# An antibody Fv against a DUF1033 protein

The binder covers a surface of loops, short helices and strands on a DUF1033 domain-containing protein from Bacillales. Aromatic side chains share this surface with many acidic ones and a few lysines.

Target sequence: MYTIIYMKADYEPWWKFEGWEAFIQTNETFETEEQFESALQTKLQHFRLTYDNEETKEGGFWAFWSEDESVFCEACDDDVQIYHGIIALKSEK

Starting Fv: VH: EVQLVQSGAEVKKPGSSVKVSCKASGYTFTRYSMHWVRQAPGQGLEWIGEIYVRLGLTKYNQKFKDRATLTVDKSTSTAYMELSSLRSEDTAVYYCARVNYATKYEYFDVWGQGTLVTVSS VL: DIQMTQSPSSVSASVGDRVTITCKASQSIDNYLAWYQQKPGKSPKLLIYKAGTLASGVPSRFSDSGSGTDFTLTISSLQPEDFATYFCQQDLESPYTFGGGTKVEIK

Predicted starting complex, target first:
Amino acid sequence: MYTIIYMKADYEPWWKFEGWEAFIQTNETFETEEQFESALQTKLQHFRLTYDNEETKEGGFWAFWSEDESVFCEACDDDVQIYHGIIALKSEK
Amino acid sequence: EVQLVQSGAEVKKPGSSVKVSCKASGYTFTRYSMHWVRQAPGQGLEWIGEIYVRLGLTKYNQKFKDRATLTVDKSTSTAYMELSSLRSEDTAVYYCARVNYATKYEYFDVWGQGTLVTVSS
Amino acid sequence: DIQMTQSPSSVSASVGDRVTITCKASQSIDNYLAWYQQKPGKSPKLLIYKAGTLASGVPSRFSDSGSGTDFTLTISSLQPEDFATYFCQQDLESPYTFGGGTKVEIK
């Protein structure tokens, strides 16, 4: 089974702090690797056109952001950067 | 000057708890994560967990998840590690160490001086 | 969990010697490797991160090579202040794990 997760948080997807699942926006599953790779490349291309910045980490993580997308964090008394994270998971089972 | 200053050595009985403090100075406390690593006498280093200071979000080594609690007090720039149900195997030097989360890497660029916790009957 | 195997456990050397320490990961960690120096009674100090980048203030006699699973720390000309224990660490995935250490001692 193959899965593409989109999450929106004020940290990159590879941190996966406890409770990170609450930030998931979409969770898409695919039966075949071909369907998964096609969907992944389409989503990555769309995000690359939408956001100014991209960073990756090995293990199927992408972070996208634009510097003008930050929100005031009252608990932090500071602005925080919003990240649009893509997680790609391949399960051999 | 960036510094992490930890609380003093502690002697504890089995079954009790310990809470170690780590006071940060010389940098913006909320822009880093704080990690805790321990070293038993004559042994290697063992990662306990981390706290993302700004949001209070945690991640633990599964070995410690039921016994370790990481917290922060932003107003005093202090991180805390509490370890409960202490055993003699928990005798170690406990370090706080920070990570610059502006990168995708988790290397410890500044370490506290260490806190010896001794657990004996 | 990713296991880090470090060798040798100790080495006796003289000032001016070239010292080589190896670190092996149980699976590929790409370049997610750091090295630390620890002197007796002191906390660890970052030497190298990203499998080859020297931390600020670290002398150029320290270097690292490797990627994937096999990594080597080299001290090209050992100095008196370099007698210490050295640890590798993988930082690809939690739990972050360390090698068992290599003690560099005076011959």

All structures and binding effects described here are computed, and none is measured. Binder residues carry the prefix VH or VL and are numbered sequentially along each chain, not by an antibody scheme. Each mutant is made from the current lead, the best design so far, and compared with it.

## The heavy-chain loops and the target's aromatic stretch

Would you expect VH L57H, in CDR-H2, to destabilise the binder–target complex? No, the complex is predicted to be far more stable. The starting Fv cannot be placed reliably on the target, so the leucine's contacts are unknown. The histidine hydrogen-bonds to target D10 and rests against Y11 and F17. A flat, polar ring plausibly suits a site where an acid adjoins aromatic residues. This mutant becomes the current lead.

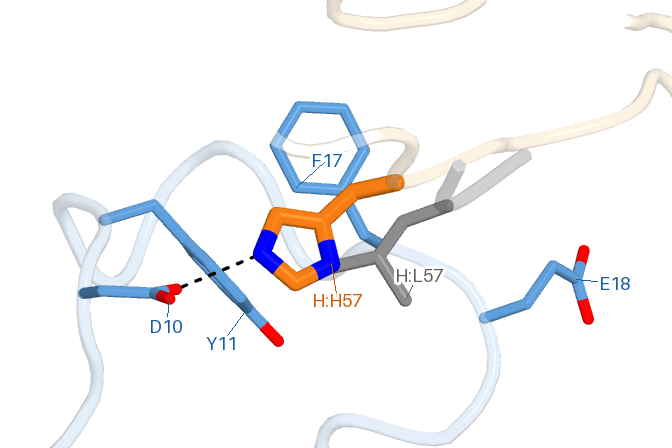
VH L57H with target D10, Y11, F17 and E18; close-ups show the old side chain in gray, the new one in orange and target residues in blue. Dashes in these pictures mark polar contacts in a single prediction; a bond that most other predictions lack is treated as absent in the text.

Should you expect VH K104A, in CDR-H3, to boost binding? No, expect a steep decline. The lysine lies against target W14 and K57, forms a salt bridge with E55 and hydrogen-bonds to the backbone of T56, while its own backbone bonds to K57. With alanine, no dependable binding arrangement emerges, probably because a methyl group supplies neither the reach nor the charge. The lysine stays.

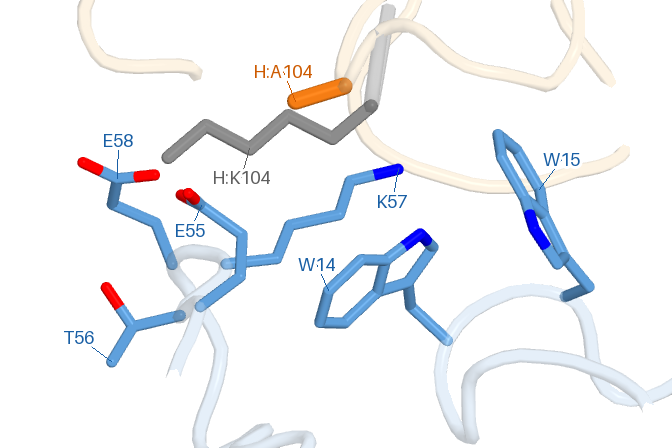
VH K104A laid onto the current lead's pose, with target W14, W15 and E55 to E58.

Is VH E106V, also in CDR-H3, an improvement or a regression? A large improvement in predicted binding. Both side chains touch target W15, and the likely benefit is that a carboxylate, which prefers water, no longer sits against the indole. VH K59 also moves its hydrogen bond from the backbone of target W15 to that of K16. The mutation is carried forward.

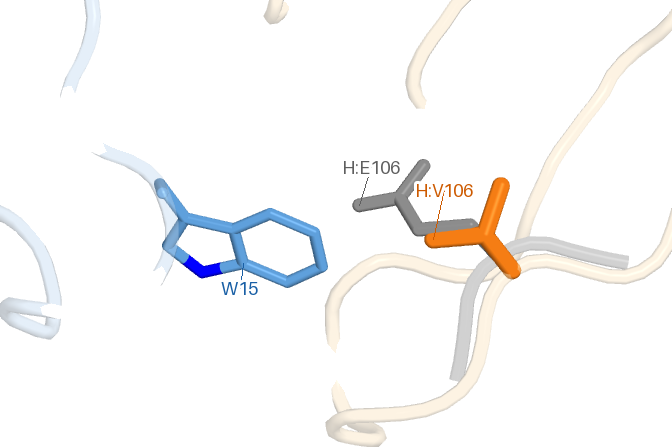
VH E106V beside target W15.

## CDR-L1 and the loop at target E58

Does the Fv bind the target better with VL D30Y? Yes, it is predicted to bind better. The aspartate sits against target E58, bringing like charges together. Tyrosine keeps the contact without the charge, which presumably relieves repulsion. Although the backbone of VH K104 loses its hydrogen bond to target K57, this mutant takes over as the current lead.

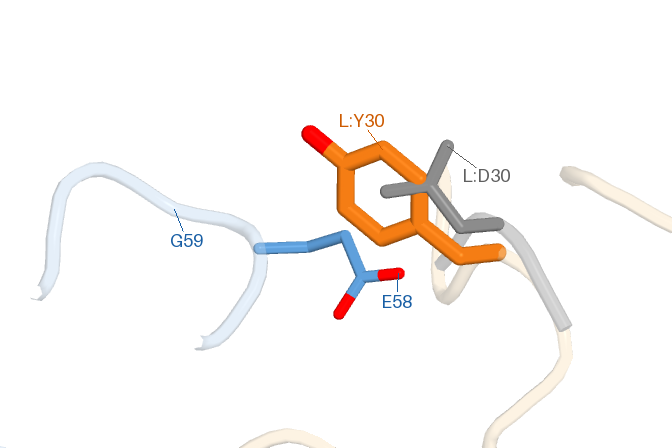
VL D30Y with target E58 and G59.

## Along the target from D10 to E18

Does the VH H57V mutant bind less or more avidly than the current lead? Less avidly, according to the prediction. Valine still touches target F17 but gives up the histidine's hydrogen bond to D10 and its contact with Y11, apparently being too short and nonpolar for either. A new bond from VH K59 to the backbone of target W15 does not compensate, and histidine is kept.

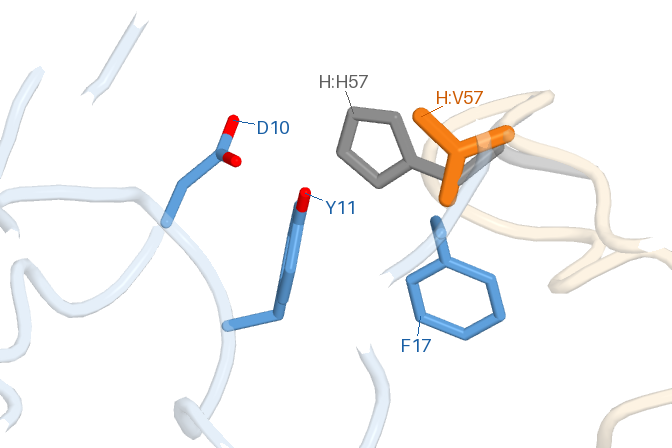
VH H57V with target D10, Y11 and F17.

Does the VH V106T mutant gain or lose affinity? Neither; predicted affinity is about unchanged. Threonine only grazes target W15, where valine makes fuller contact, and the backbone of VH K104 regains its bond to target K57. This suggests that the earlier gain here owes more to removing glutamate than to close packing by valine. The current lead keeps valine.

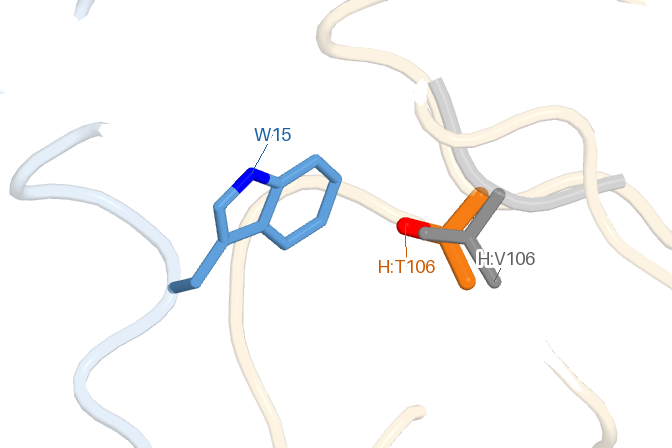
VH V106T beside target W15.

Would you expect VH T58Y, in CDR-H2, to destabilise the complex? No, its computed stability stays about the same. This position bonds to target E18 backbone to backbone, which either residue can do. The tyrosine adds packing against E18, but framework residue VH Y60 loses both its packing and its backbone hydrogen bond there. The changes may cancel, and the mutation is not adopted.

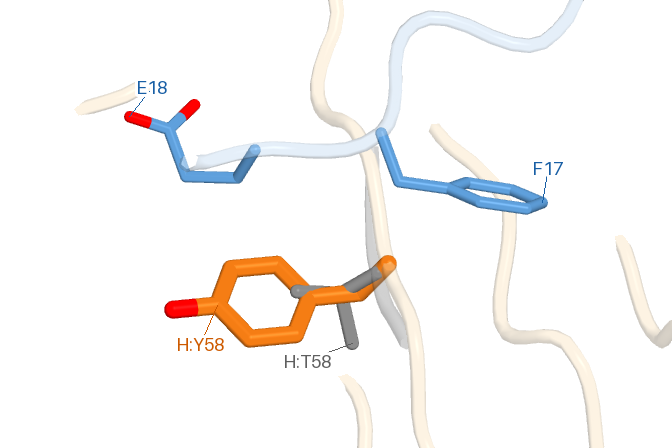
VH T58Y with target F17 and E18.

## CDR-H2 and CDR-L3

Should you expect VH R54L to boost binding? No, expect essentially no change. The CDR-H2 arginine makes a salt bridge with target D78 and a hydrogen bond to the backbone of D79. Leucine exchanges these for contact with target C76. Salt bridges compete with water, so a nonpolar contact may be worth about as much here. Arginine remains.

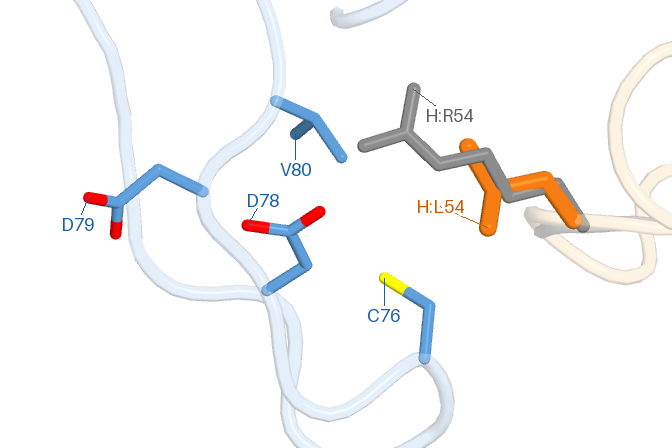
VH R54L with target C76, D78, D79 and V80.

In terms of binding, is VL Y96F an improvement or a regression? Neither; it is predicted to perform on par. This CDR-L3 tyrosine merely brushes target W15, and phenylalanine has no consistent contact with the target. The hydroxyl therefore seems to contribute little, and the current lead is unchanged.

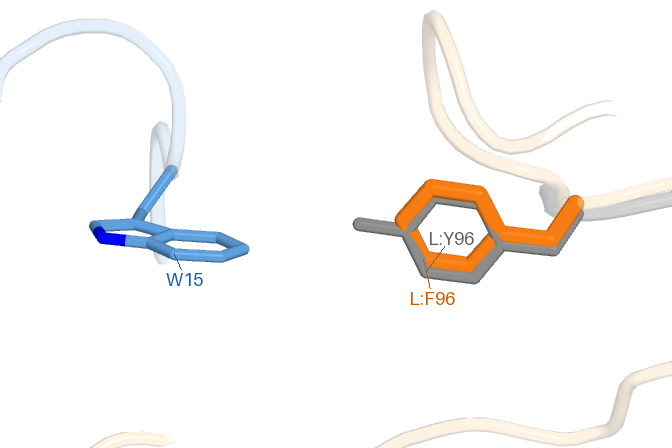
VL Y96F with target W15.

Does the Fv bind better with VH H57R? No, modelled binding is about the same. Arginine turns the histidine's hydrogen bond to target D10 into a salt bridge, keeps the contacts with Y11 and F17, and also reaches F23. Both residues offer a flat polar group able to engage an acid, which may be what this site chiefly needs. Histidine stays.

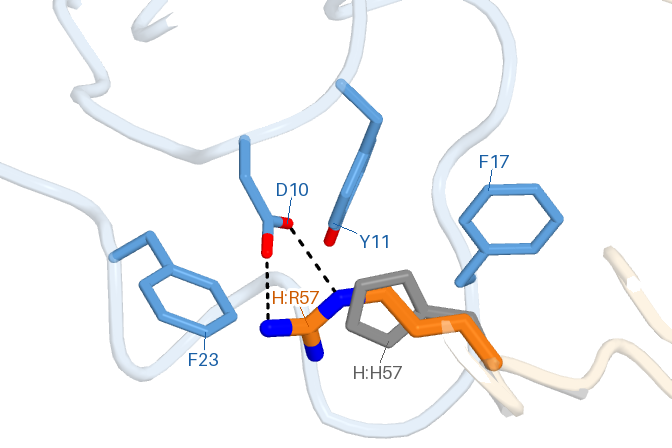
VH H57R with target D10, Y11, F17 and F23.

Does the VL L92Q mutant bind less or more avidly? About equally avidly, by prediction. This CDR-L3 leucine hydrogen-bonds to target K57 through its backbone. Glutamine keeps that bond and adds another to the backbone of target E58. Nearby, VL Y30 meets target G59 and the backbone of VL D91 bonds to target K57. The contacts do not explain why these additions bring no benefit, and the mutation is left out.

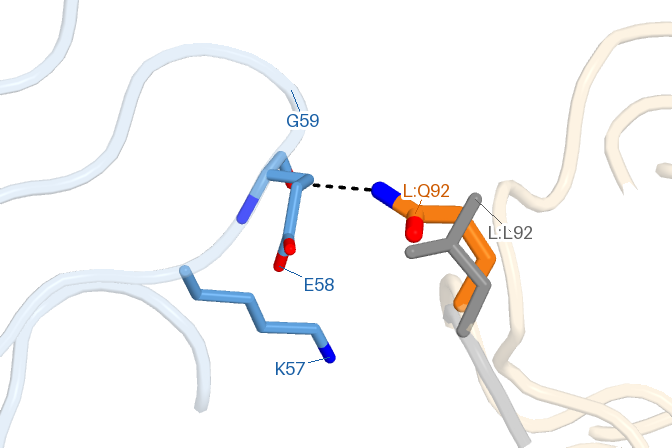
VL L92Q with target K57, E58 and G59.

Does the VH R54K mutant gain or lose affinity? Neither; computed affinity holds steady. Lysine reproduces the arginine's salt bridge with target D78 and its bond to the D79 backbone, and also lies against C76 and D78. With arginine, lysine and leucine all comparable, the position appears tolerant. The current lead retains arginine.

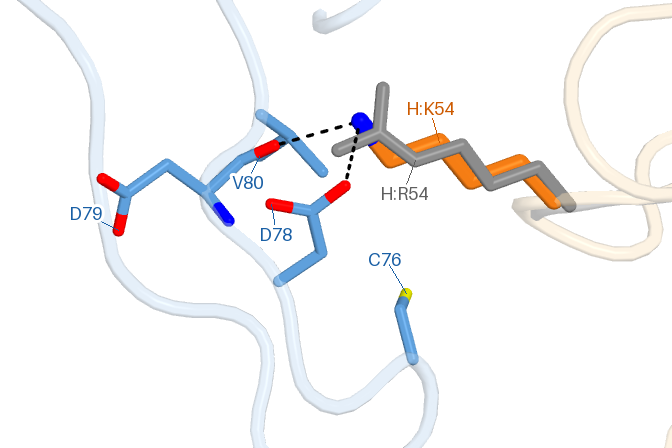
VH R54K with target C76, D78, D79 and V80.

## Along the target from E55 to G59

Would you expect VL Y32K, in CDR-L1, to destabilise the complex? Yes, the predicted destabilisation is large. The tyrosine lies against target K57 and E58 and hydrogen-bonds to E58. Lysine makes a salt bridge with E58 but loses the packing, and VH K104 loses its contact with target K57 too. The ring probably helps organise this patch in a way that a flexible charged chain cannot. Tyrosine is kept.

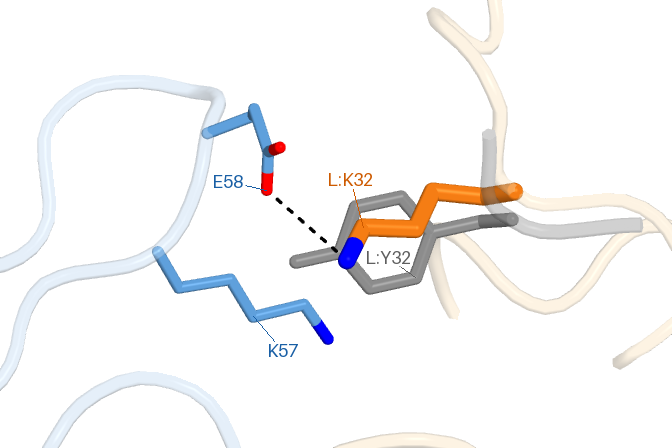
VL Y32K with target K57 and E58.

Should you expect VH K104D to boost binding? No, expect a sharp drop. Aspartate still touches target W14 and K57, but the lysine's salt bridge with E55 and bond to the T56 backbone disappear. VL Y32 also loses its hydrogen bond to target E58. An acid cannot donate those lysine bonds and may repel E55, so packing alone seems insufficient. The mutant is set aside.

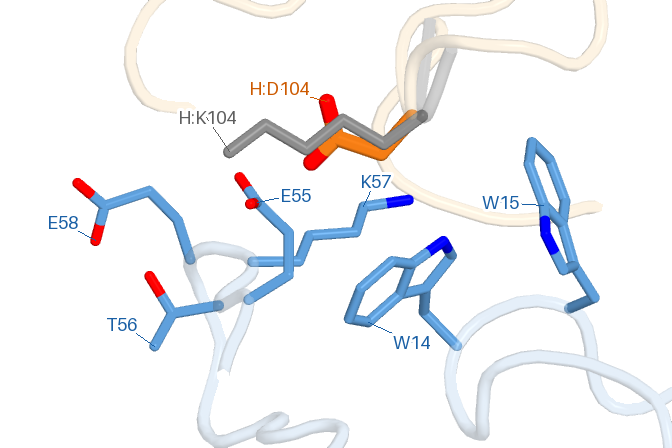
VH K104D with target W14, W15 and E55 to E58.

Is VH K104Y an improvement or a regression over the current lead? A large regression in predicted binding. Tyrosine contacts target E12, W14 and E55 and hydrogen-bonds to E12, but lacks the lysine's salt bridge with E55, bond to T56 and contact with K57. Alanine, aspartate and tyrosine all remove a positive charge on a long arm, the likeliest common cause of their decline. Lysine remains.

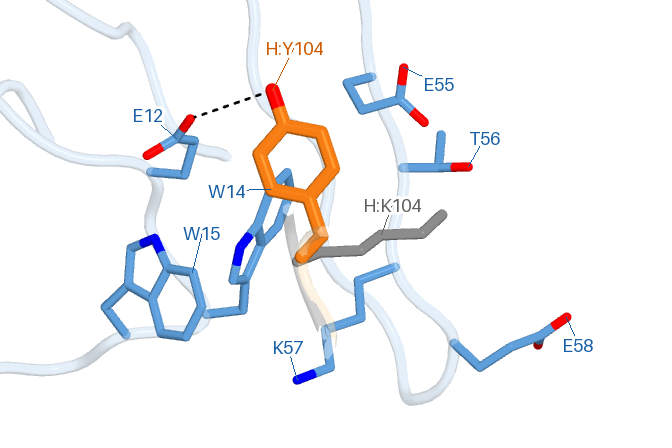
VH K104Y with target E12, W14, W15 and E55 to E58.

Does the Fv bind better with VL L92F? No, it is expected to bind about as well. Phenylalanine preserves the leucine's backbone hydrogen bond to target K57 and adds packing against K57 and E58. As with glutamine, extra side-chain contact here seems to earn little, and leucine stays.

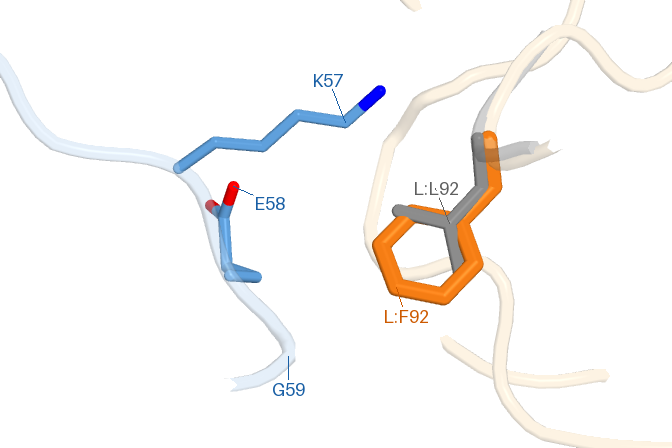
VL L92F with target K57, E58 and G59.

Does the VL L92W mutant bind less or more avidly than the current lead? Less avidly, as modelled. Tryptophan keeps the backbone bond to target K57 and spreads across K57, E58 and G59, while VH K59 gains a bond to the backbone of target W15. These contacts do not account for the decline, though the indole may be too bulky to fit without strain. The mutation is dropped.

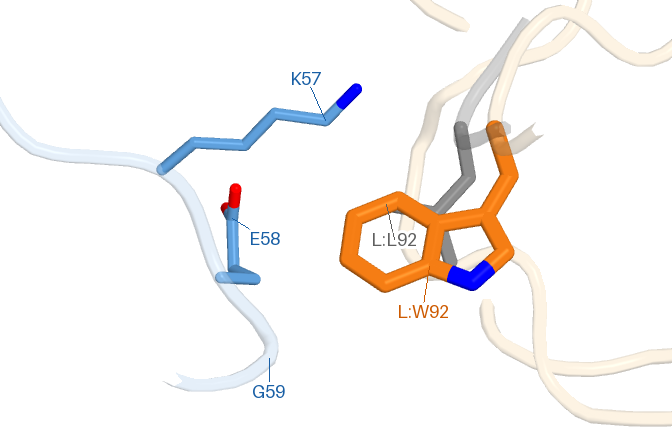
VL L92W with target K57, E58 and G59.

## The whole interface

The best design overall carries VH L57H/E106V and VL D30Y. It is predicted to bind far better than the starting Fv, and its interface is modelled with confidence.

Its sequence: VH: EVQLVQSGAEVKKPGSSVKVSCKASGYTFTRYSMHWVRQAPGQGLEWIGEIYVRLGHTKYNQKFKDRATLTVDKSTSTAYMELSSLRSEDTAVYYCARVNYATKYVYFDVWGQGTLVTVSS VL: DIQMTQSPSSVSASVGDRVTITCKASQSIYNYLAWYQQKPGKSPKLLIYKAGTLASGVPSRFSDSGSGTDFTLTISSLQPEDFATYFCQQDLESPYTFGGGTKVEIK

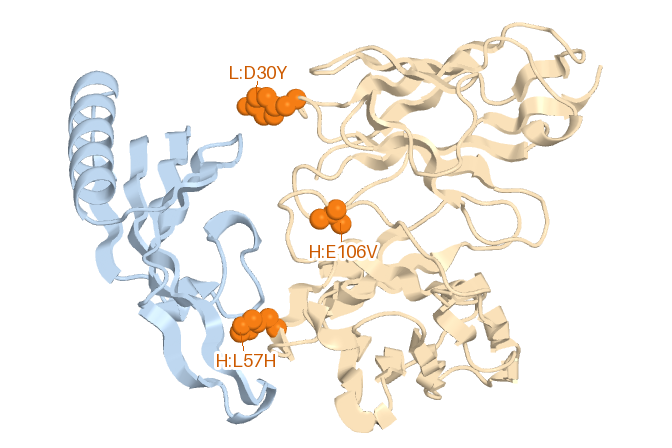
The final complex, with the target in pale blue, the binder in pale orange and the side chains that differ from the start as orange spheres.

The predictions favor a binder that holds both the target's E55 to E58 segment and its aromatic stretch. On the first, VH 104 calls for lysine, which lies along target W14 and K57 and brings its charge to E55 and the T56 backbone. VL 32 favors tyrosine against target K57 and E58, and VL 30 does better with tyrosine than with an acid beside E58.

On the aromatic stretch, VH 57 favors histidine or arginine, each able to engage target D10 while resting on Y11 and F17. VH 106 favors a small uncharged residue, valine or threonine, next to target W15. VH 54, VH 58 and VL 96 accept the substitutions tried, and VL 92, which bonds through its backbone, takes leucine, glutamine or phenylalanine.

The predictions argue against acids beside target W15, E55 or E58, purely aliphatic residues at VH 57, tryptophan at VL 92, and any loss of the positive charge at VH 104. They also discourage trading the VL Y32 ring for a salt bridge: even on this acidic surface, a new charge pair is no guarantee of better predicted binding.